# Substitutions in a nanobody against an HPr domain-containing protein

The target, from an HPr domain-containing protein of Hungatella hathewayi: MMEREVICGLPAGIHARTAVELYCLAKKYSGTMTLEHEGVCSNLLSMLDIMRLNVACGDKVRLAIQSPEETMAMEAIVNYIQGGQL

The starting binder, a nanobody of 119 residues: QVQLVESGGGLVQPGGSLRLSCAASGSVSTEVSMGWYRQAPGEQRESVASMDVLGFIKYADSVKGRFTISRDNAKNTVALQMNSLKPEDTAVYYCHALYLESLKIRDYWGQGTQVTVSS

Predicted starting complex, target first:
Amino acid sequence: MMEREVICGLPAGIHARTAVELYCLAKKYSGTMTLEHEGVCSNLLSMLDIMRLNVACGDKVRLAIQSPEETMAMEAIVNYIQGGQL
Amino acid sequence: QVQLVESGGGLVQPGGSLRLSCAASGSVSTEVSMGWYRQAPGEQRESVASMDVLGFIKYADSVKGRFTISRDNAKNTVALQMNSLKPEDTAVYYCHALYLESLKIRDYWGQGTQVTVSS
Repeated sequence: MMEREVICGLPAGIHARTAVELYCLAKKYSGTMTLEHEGVCSNLLSMLDIMRLNVACGDKVRLAIQSPEETMAMEAIVNYIQGGQL
Repeated sequence: QVQLVESGGGLVQPGGSLRLSCAASGSVSTEVSMGWYRQAPGEQRESVASMDVLGFIKYADSVKGRFTISRDNAKNTVALQMNSLKPEDTAVYYCHALYLESLKIRDYWGQGTQVTVSS
């Protein structure tokens, strides 16, 4: 299991299109993937959970991944949340 | 409200090719994925190919190497290039799409287009 704190670098934050992209990215990997913001914990395989996070650009979030692929998943998801291009 | 319009079906000889197209219209929202299912008489509907918003593609094993899914333009479209067609590919082909609407993912289906591969 890997955990990291990440500063959101997405100009529009995490909602609508960026939430869909995060969801689709997470679905590539097996296991448990959660994102936490201000006490609200979200399953990255649940679109509703992601949309309820209300993450804005500059917000700190905590990403936790338990997966056989956790190193690759962490790298990809952290890069995306920080504003990386997919 | 999303409506899916398919085109490109028809009758073709074995070994031939067809290209299916699908466009979403109406009050489209954020696309999650688009793709194709098919249903032959007496069989269950099965996934053929799909592409999500990030460009990740999945194919049924039975069509890998022969079918190619792609986007026709920059918005809410998907195409299926079907090469080396076999009689076993005979089916009604349905466009399928997932969209984010408000706080939930909604699925949509086209009316279907008949593909017939006649020996």

Residues are numbered sequentially along each chain, without an antibody numbering scheme. The target site is largely helical and nonpolar, comprising A16, V20, Y23, C24, L25, M47, L48, M51 and L86 alongside the charged R17, E21 and K28.

In the starting binder, T30 and V32 of CDR1 rest on target V20. In CDR2, D52, V53 and L54 gather around target C24, while F56 meets target K28. In CDR3, L100, L103 and I105 cover the region around target M47 and M51.

Every structure and every effect on binding described here is computed, not measured. Each variant is made from the running best and compared with it.

## D52W + V53E + L100M

This variant is predicted to be a looser binder than the starting design, and it docks differently. Binder residue 52 moves from target C24 to A16, R17 and M51, while residue 100 shifts to target Y23 and C24. Binder E53 finds no lasting partner. No single substitution can be blamed, and the starting design remains the running best.

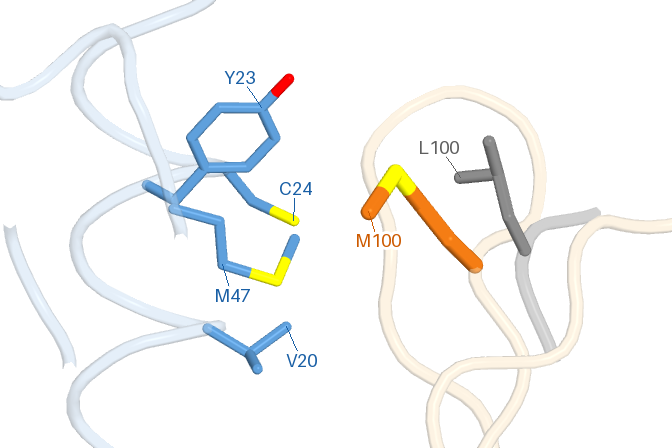
L100M, with the old binder laid onto the new pose, showing the old side chain in gray, the new in orange, and target V20, Y23, C24 and M47 in blue. These views use one predicted model apiece and draw its polar contacts as dashes; the description keeps to bonds found in a majority of the models.

## T30L + L54I + V100 in place of L100

In a word, the prediction for T30L + L54I + L100V is better. Binder T30 reaches only target V20, whereas L30 also reaches A16 and R17. Binder I54 keeps leucine's partners, target E21, C24, L25 and L86. The shorter V100 retains target M47 but gives up A16, V20 and M51.

One reading is that leucine in CDR1 takes over nonpolar surface vacated by CDR3, although the three effects cannot be separated. All three substitutions are carried forward.

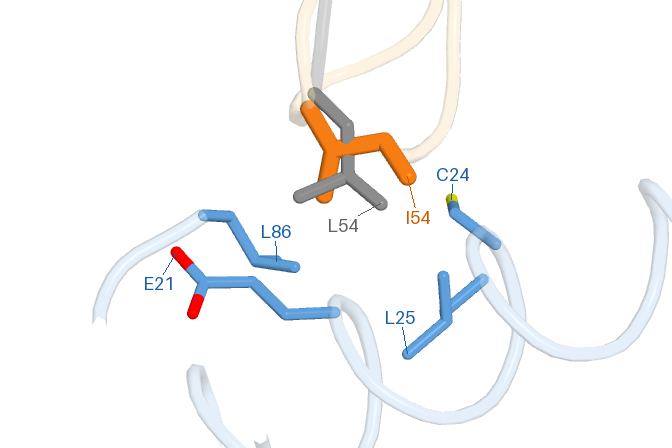
L54I beside target E21, C24, L25 and L86.

## E31Y + I54L + I105L

These substitutions seem neutral for predicted binding. Binder residue 31 only grazes target V20 in either form, both leucines keep the partners of the isoleucines they replace, and binder V53 gains contact with target C24. Exchanging similar aliphatic side chains appears tolerable here, but the running best is unchanged.

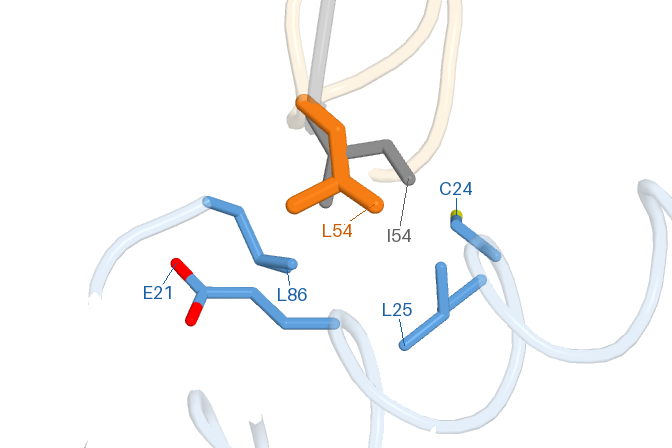
I54L beside target E21, C24, L25 and L86.

## V53Y

Once V53Y is made, the binder is expected to grip more loosely than the running best. Valine only brushes target V20, E21 and C24. Tyrosine lies against target R17, V20 and E21 and forms a hydrogen bond to R17. These added contacts do not explain the loss, and the substitution is set aside.

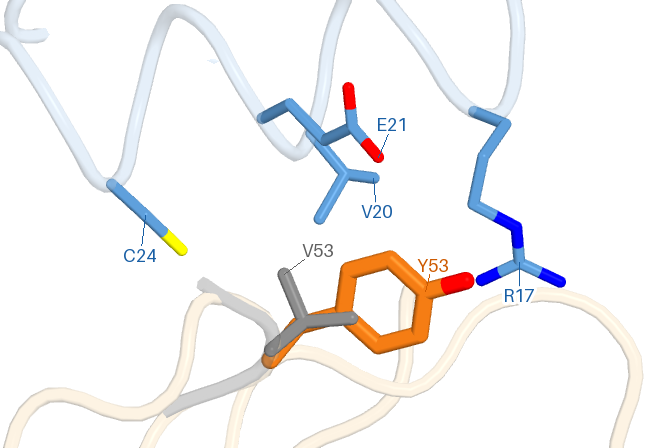
V53Y with target R17, V20, E21 and C24.

## L30F + V32N + L103G

Following these substitutions, predicted binding is far weaker, and the binder cannot be placed reliably. In the running best, V32 contacts target V20 and Y23, and L103 contacts target L48 and M51. Asparagine adds polarity, glycine removes a side chain, and phenylalanine enlarges binder position 30. Any of these could disrupt nonpolar packing, and none is kept.

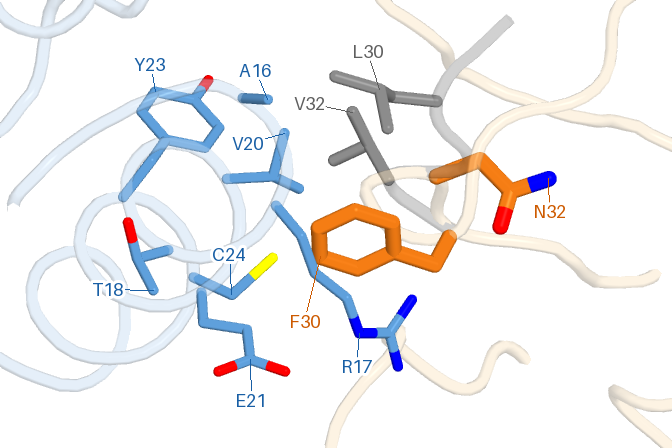
L30F + V32N laid onto the earlier design's pose, near target A16, R17, V20 and Y23.

## V100M

With V100M alone, the result is a looser predicted binder. Valine contacts only target M47, while methionine also reaches V20 and M51. Greater reach is thus no guarantee of improvement. The longer chain may compete with binder L30 for space near target V20, though the contacts do not establish this. V100 stays.

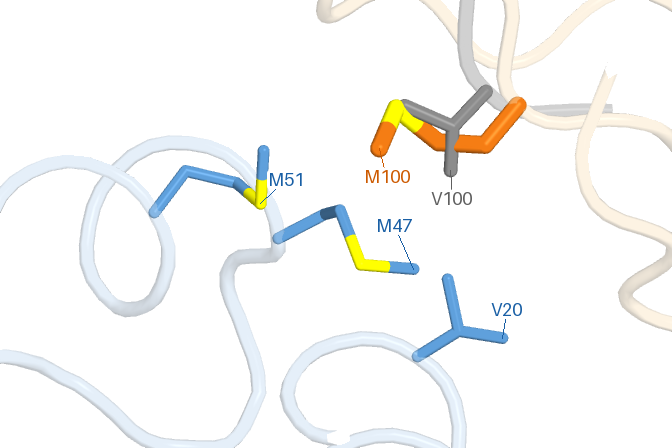
V100M with target V20, M47 and M51.

## L30W + D52L + V100Y

The computed verdict on this set is far worse. No dependable docking emerges, so the new contacts are unknown. Two large rings replace aliphatic side chains facing target V20 and M47, and the binder loses a carboxylate beside target C24. Crowding is a plausible cause, and the variant is dropped.

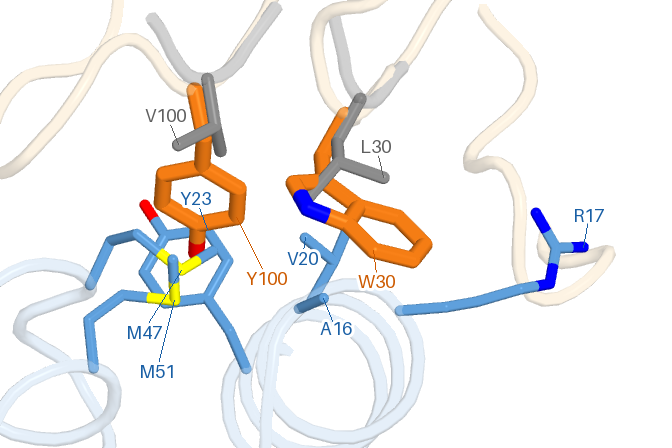
V100Y + L30W laid onto the earlier design's pose, near target A16, R17, V20, Y23, M47 and M51.

## V32A + I54N + L103G

This combination seems to hurt predicted binding severely, leaving the binder's placement uncertain. Each loop gives up nonpolar surface: V32 facing target V20 and Y23, I54 facing the target patch around L25, and L103 facing target L48 and M51. The combined loss probably leaves too little to bury. The running best stands.

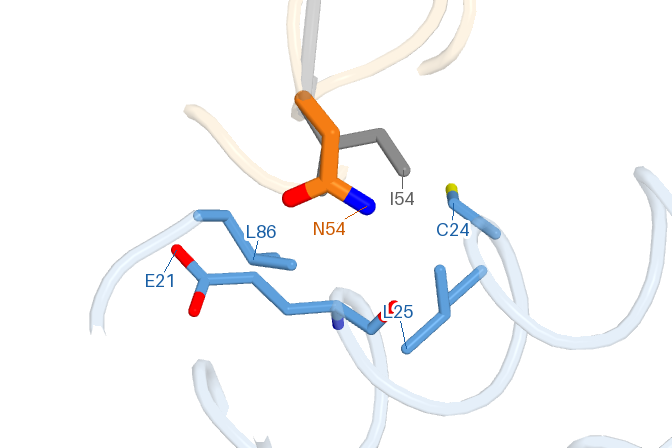
I54N laid onto the earlier design's pose, near target E21, C24, L25 and L86.

## V28I + L30I + I54L

Once these substitutions are made, the modelled grip loosens. Binder residue 28 has no persistent target contact in either form, and residues 30 and 54 keep their partners. Elsewhere, binder V32 and I105 both lose target Y23, and V32 picks up target M47. Conservative substitutions can evidently shift packing at other positions, which may explain the decline. They are not retained.

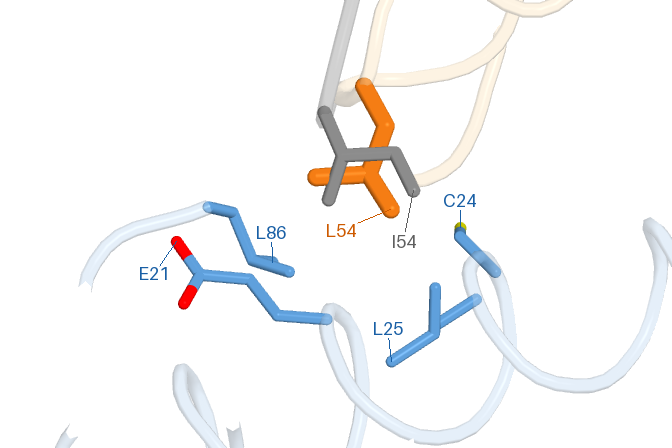
I54L among target E21, C24, L25 and L86.

## F56T

Following F56T, the binder is predicted to bind more strongly. Phenylalanine lies against target K28, whereas threonine scarcely reaches it. The gain belongs to this one substitution, even though contact diminishes. A small polar side chain may suit this charged edge of the site better than a large ring does. T56 joins the running best.

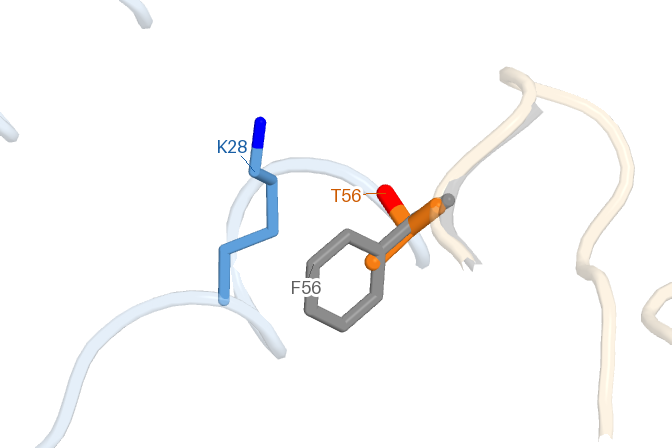
F56T beside target K28.

## E31T + D52M + I54M

This variant is predicted to be a far looser binder, with no trustworthy bound arrangement. Binder D52 and I54 both contact target C24 in the running best, and two long, flexible methionines may fit poorly there. Two negative charges also disappear, including that of binder E31, which only skims target V20. Nothing is carried forward.

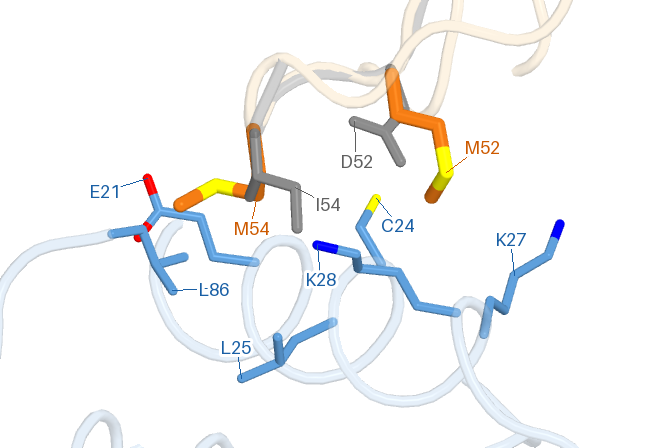
I54M + D52M laid onto the earlier design's pose, near target E21, C24, L25, K28 and L86.

## I54T + T56S + V100I

Summed up briefly, the prediction is much worse. Binder T54 keeps target C24 and L86 and gains a hydrogen bond to K28, but loses E21 and L25. Binder S56 and I100 keep their predecessors' contacts, while V53 gains target E21 and V32 loses target Y23.

A hydrogen bond to a flexible lysine may be poor compensation for lost packing, although I54T is not tested alone. The variant is discarded.

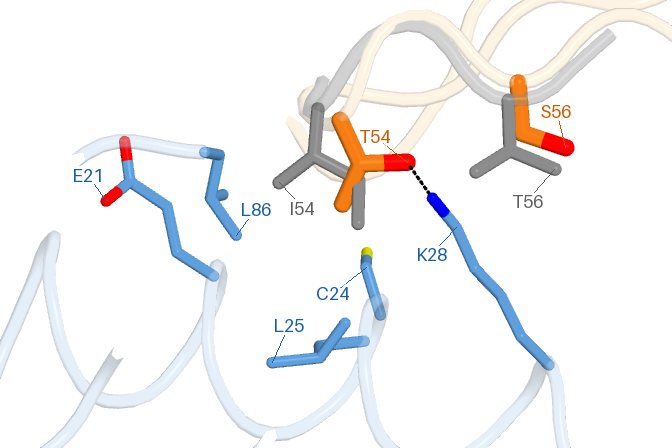
I54T + T56S with target E21, C24, L25, K28 and L86.

## I54H + V100M + L103F

These substitutions appear to damage computed binding badly, and no reliable complex results. Rings replace the branched side chains facing target L25 and L86 on one side and target L48 and M51 on the other. They may fit poorly, and V100M has already been unfavorable alone. The running best is kept.

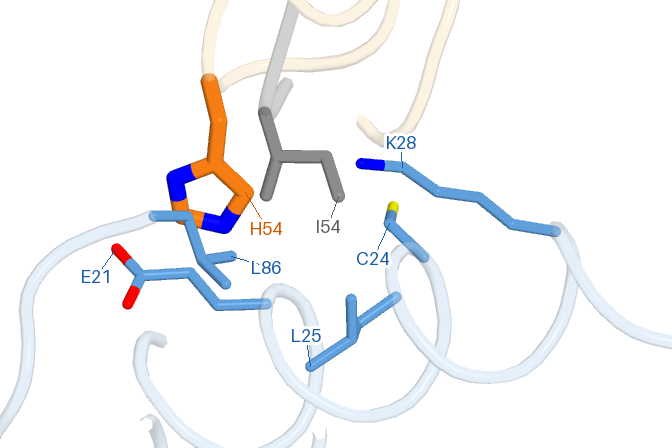
I54H with target E21, C24, L25, K28 and L86.

## L30W + E31V + T56E

With these in place, the binder is expected to hold far more loosely, and its position is unresolved. Tryptophan may be too bulky where binder L30 meets target A16 and V20. Binder E56 could in principle pair with target K28, but any such attraction fails to rescue the set, which is not adopted.

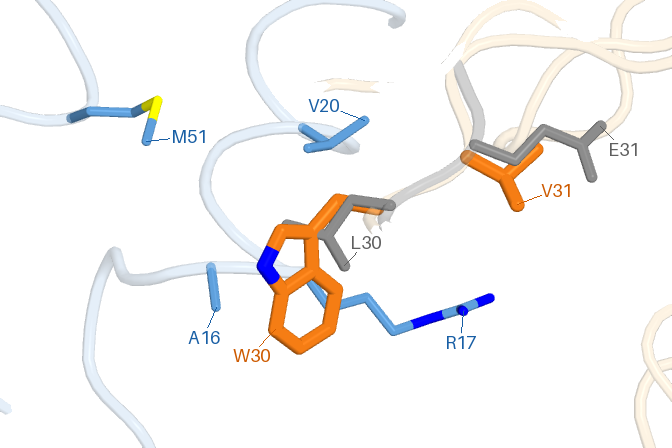
L30W + E31V with target A16, R17, V20 and M51.

## S29R + V53Y + L98E

Following these substitutions, predicted binding is stronger. Binder S29 has no stable partner, but R29 forms a backbone hydrogen bond to target R17. Replacing valine's glancing contacts, Y53 also hydrogen bonds to target R17 and lies against R17, V20 and E21. Binder residue 98 has no lasting target contact in either form, while V100 gains target M51.

V53Y alone is unfavorable with these same contacts, so context appears to matter. The difference could lie in R29, E98 or the T56 acquired in between. All three substitutions enter the running best.

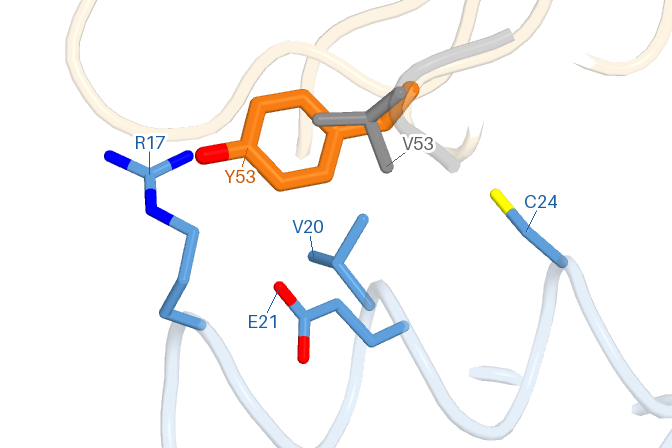
V53Y beside target R17, V20, E21 and C24.

## V32W + D52F + K104Y

This set yields a much looser predicted binder that cannot be docked with confidence. Binder V32 and D52 already touch target Y23 and C24 respectively, so large aromatics may lack room. Binder K104 only brushes target L48, and the effect of its replacement is unclear. The running best is unchanged.

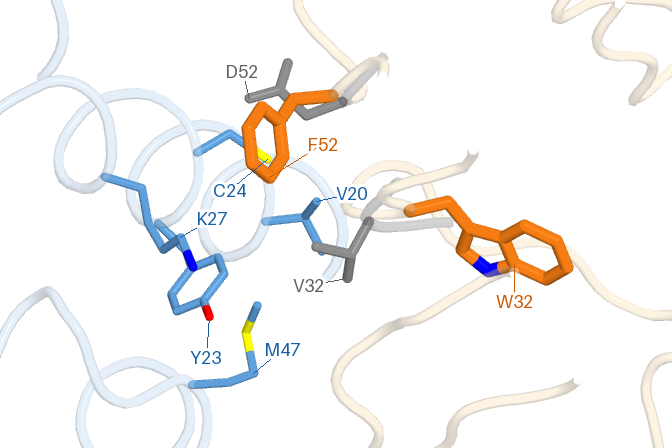
V32W + D52F laid onto the earlier design's pose, near target V20, Y23, C24 and M47.

## V32I + Y53W + I54D

The prediction here, in short, is far worse, with no credible placement. Y53W removes the hydroxyl from the binder residue that hydrogen bonds to target R17. I54D would put a negative charge beside target E21 and the nonpolar L25 and L86. Either could be costly, as could added bulk at binder position 32. None is kept.

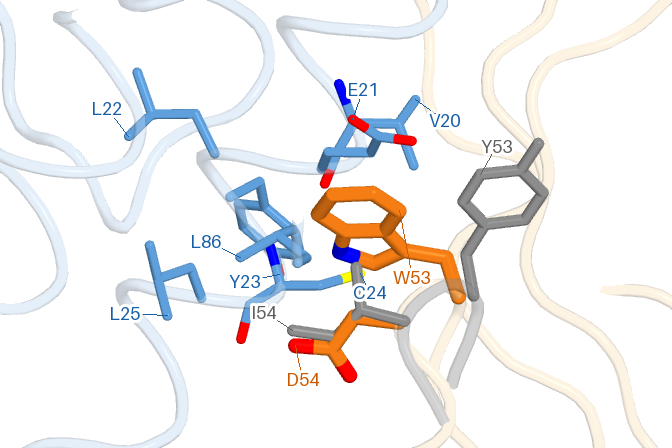
Y53W + I54D laid onto the earlier design's pose, near target V20, E21, C24, L25 and L86.

## I54N + T56M + K104W

This combination seems to weaken modelled binding sharply, and the bound geometry is undetermined. Asparagine again puts a polar group where binder I54 meets target L25 and L86, while larger side chains arrive near target K28 and L48. The loss of isoleucine is a plausible but unisolated cause. The variant is set aside.

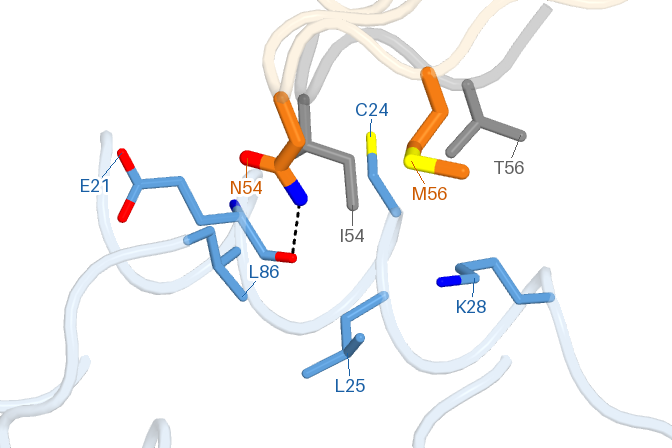
I54N + T56M with target E21, C24, L25, K28 and L86.

## The resulting design

The best design overall carries S29R + T30L + V53Y + L54I + F56T + L98E + L100V and is predicted to bind far better than the start, with a confidently modelled interface.

Its sequence: QVQLVESGGGLVQPGGSLRLSCAASGSVRLEVSMGWYRQAPGEQRESVASMDYIGTIKYADSVKGRFTISRDNAKNTVALQMNSLKPEDTAVYYCHAEYVESLKIRDYWGQGTQVTVSS

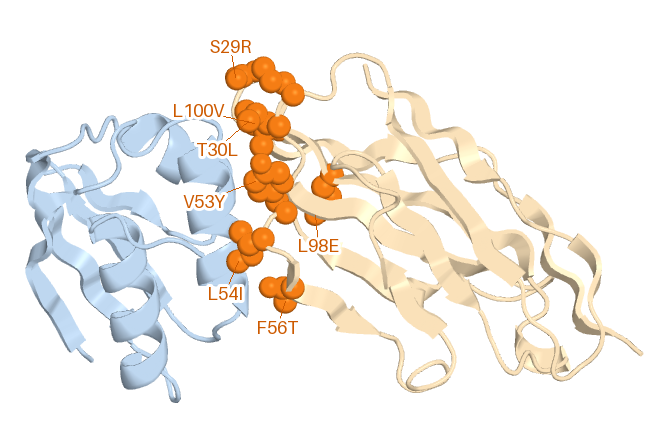
The whole final complex, with the target in pale blue, the binder in pale orange, and side chains that differ from the start as orange spheres.

## What this target wants from a binder

The predictions favor moderately sized aliphatic side chains across all three loops. Binder L30 covers target A16, R17 and V20, and V32 meets target Y23. Binder I54 fits against target E21, C24, L25 and L86, where leucine makes the same contacts. Binder V100, L103 and I105 share target Y23, M47, L48 and M51, and L103 also forms a hydrogen bond with target L48, backbone to backbone.

Around this core, the favored design keeps D52 beside target C24 and engages target R17 through R29 and Y53, although the tyrosine appears in an improvement only in combination. Single substitutions give the clearest preferences: threonine over phenylalanine at binder position 56, and valine over methionine at 100.

The predictions disfavor sets that put large aromatics at binder positions 30, 32 or 52, polar residues at 54, or glycine at 103. Each of these warnings rests on several simultaneous substitutions. Added contacts or hydrogen bonds do not by themselves ensure stronger predicted binding.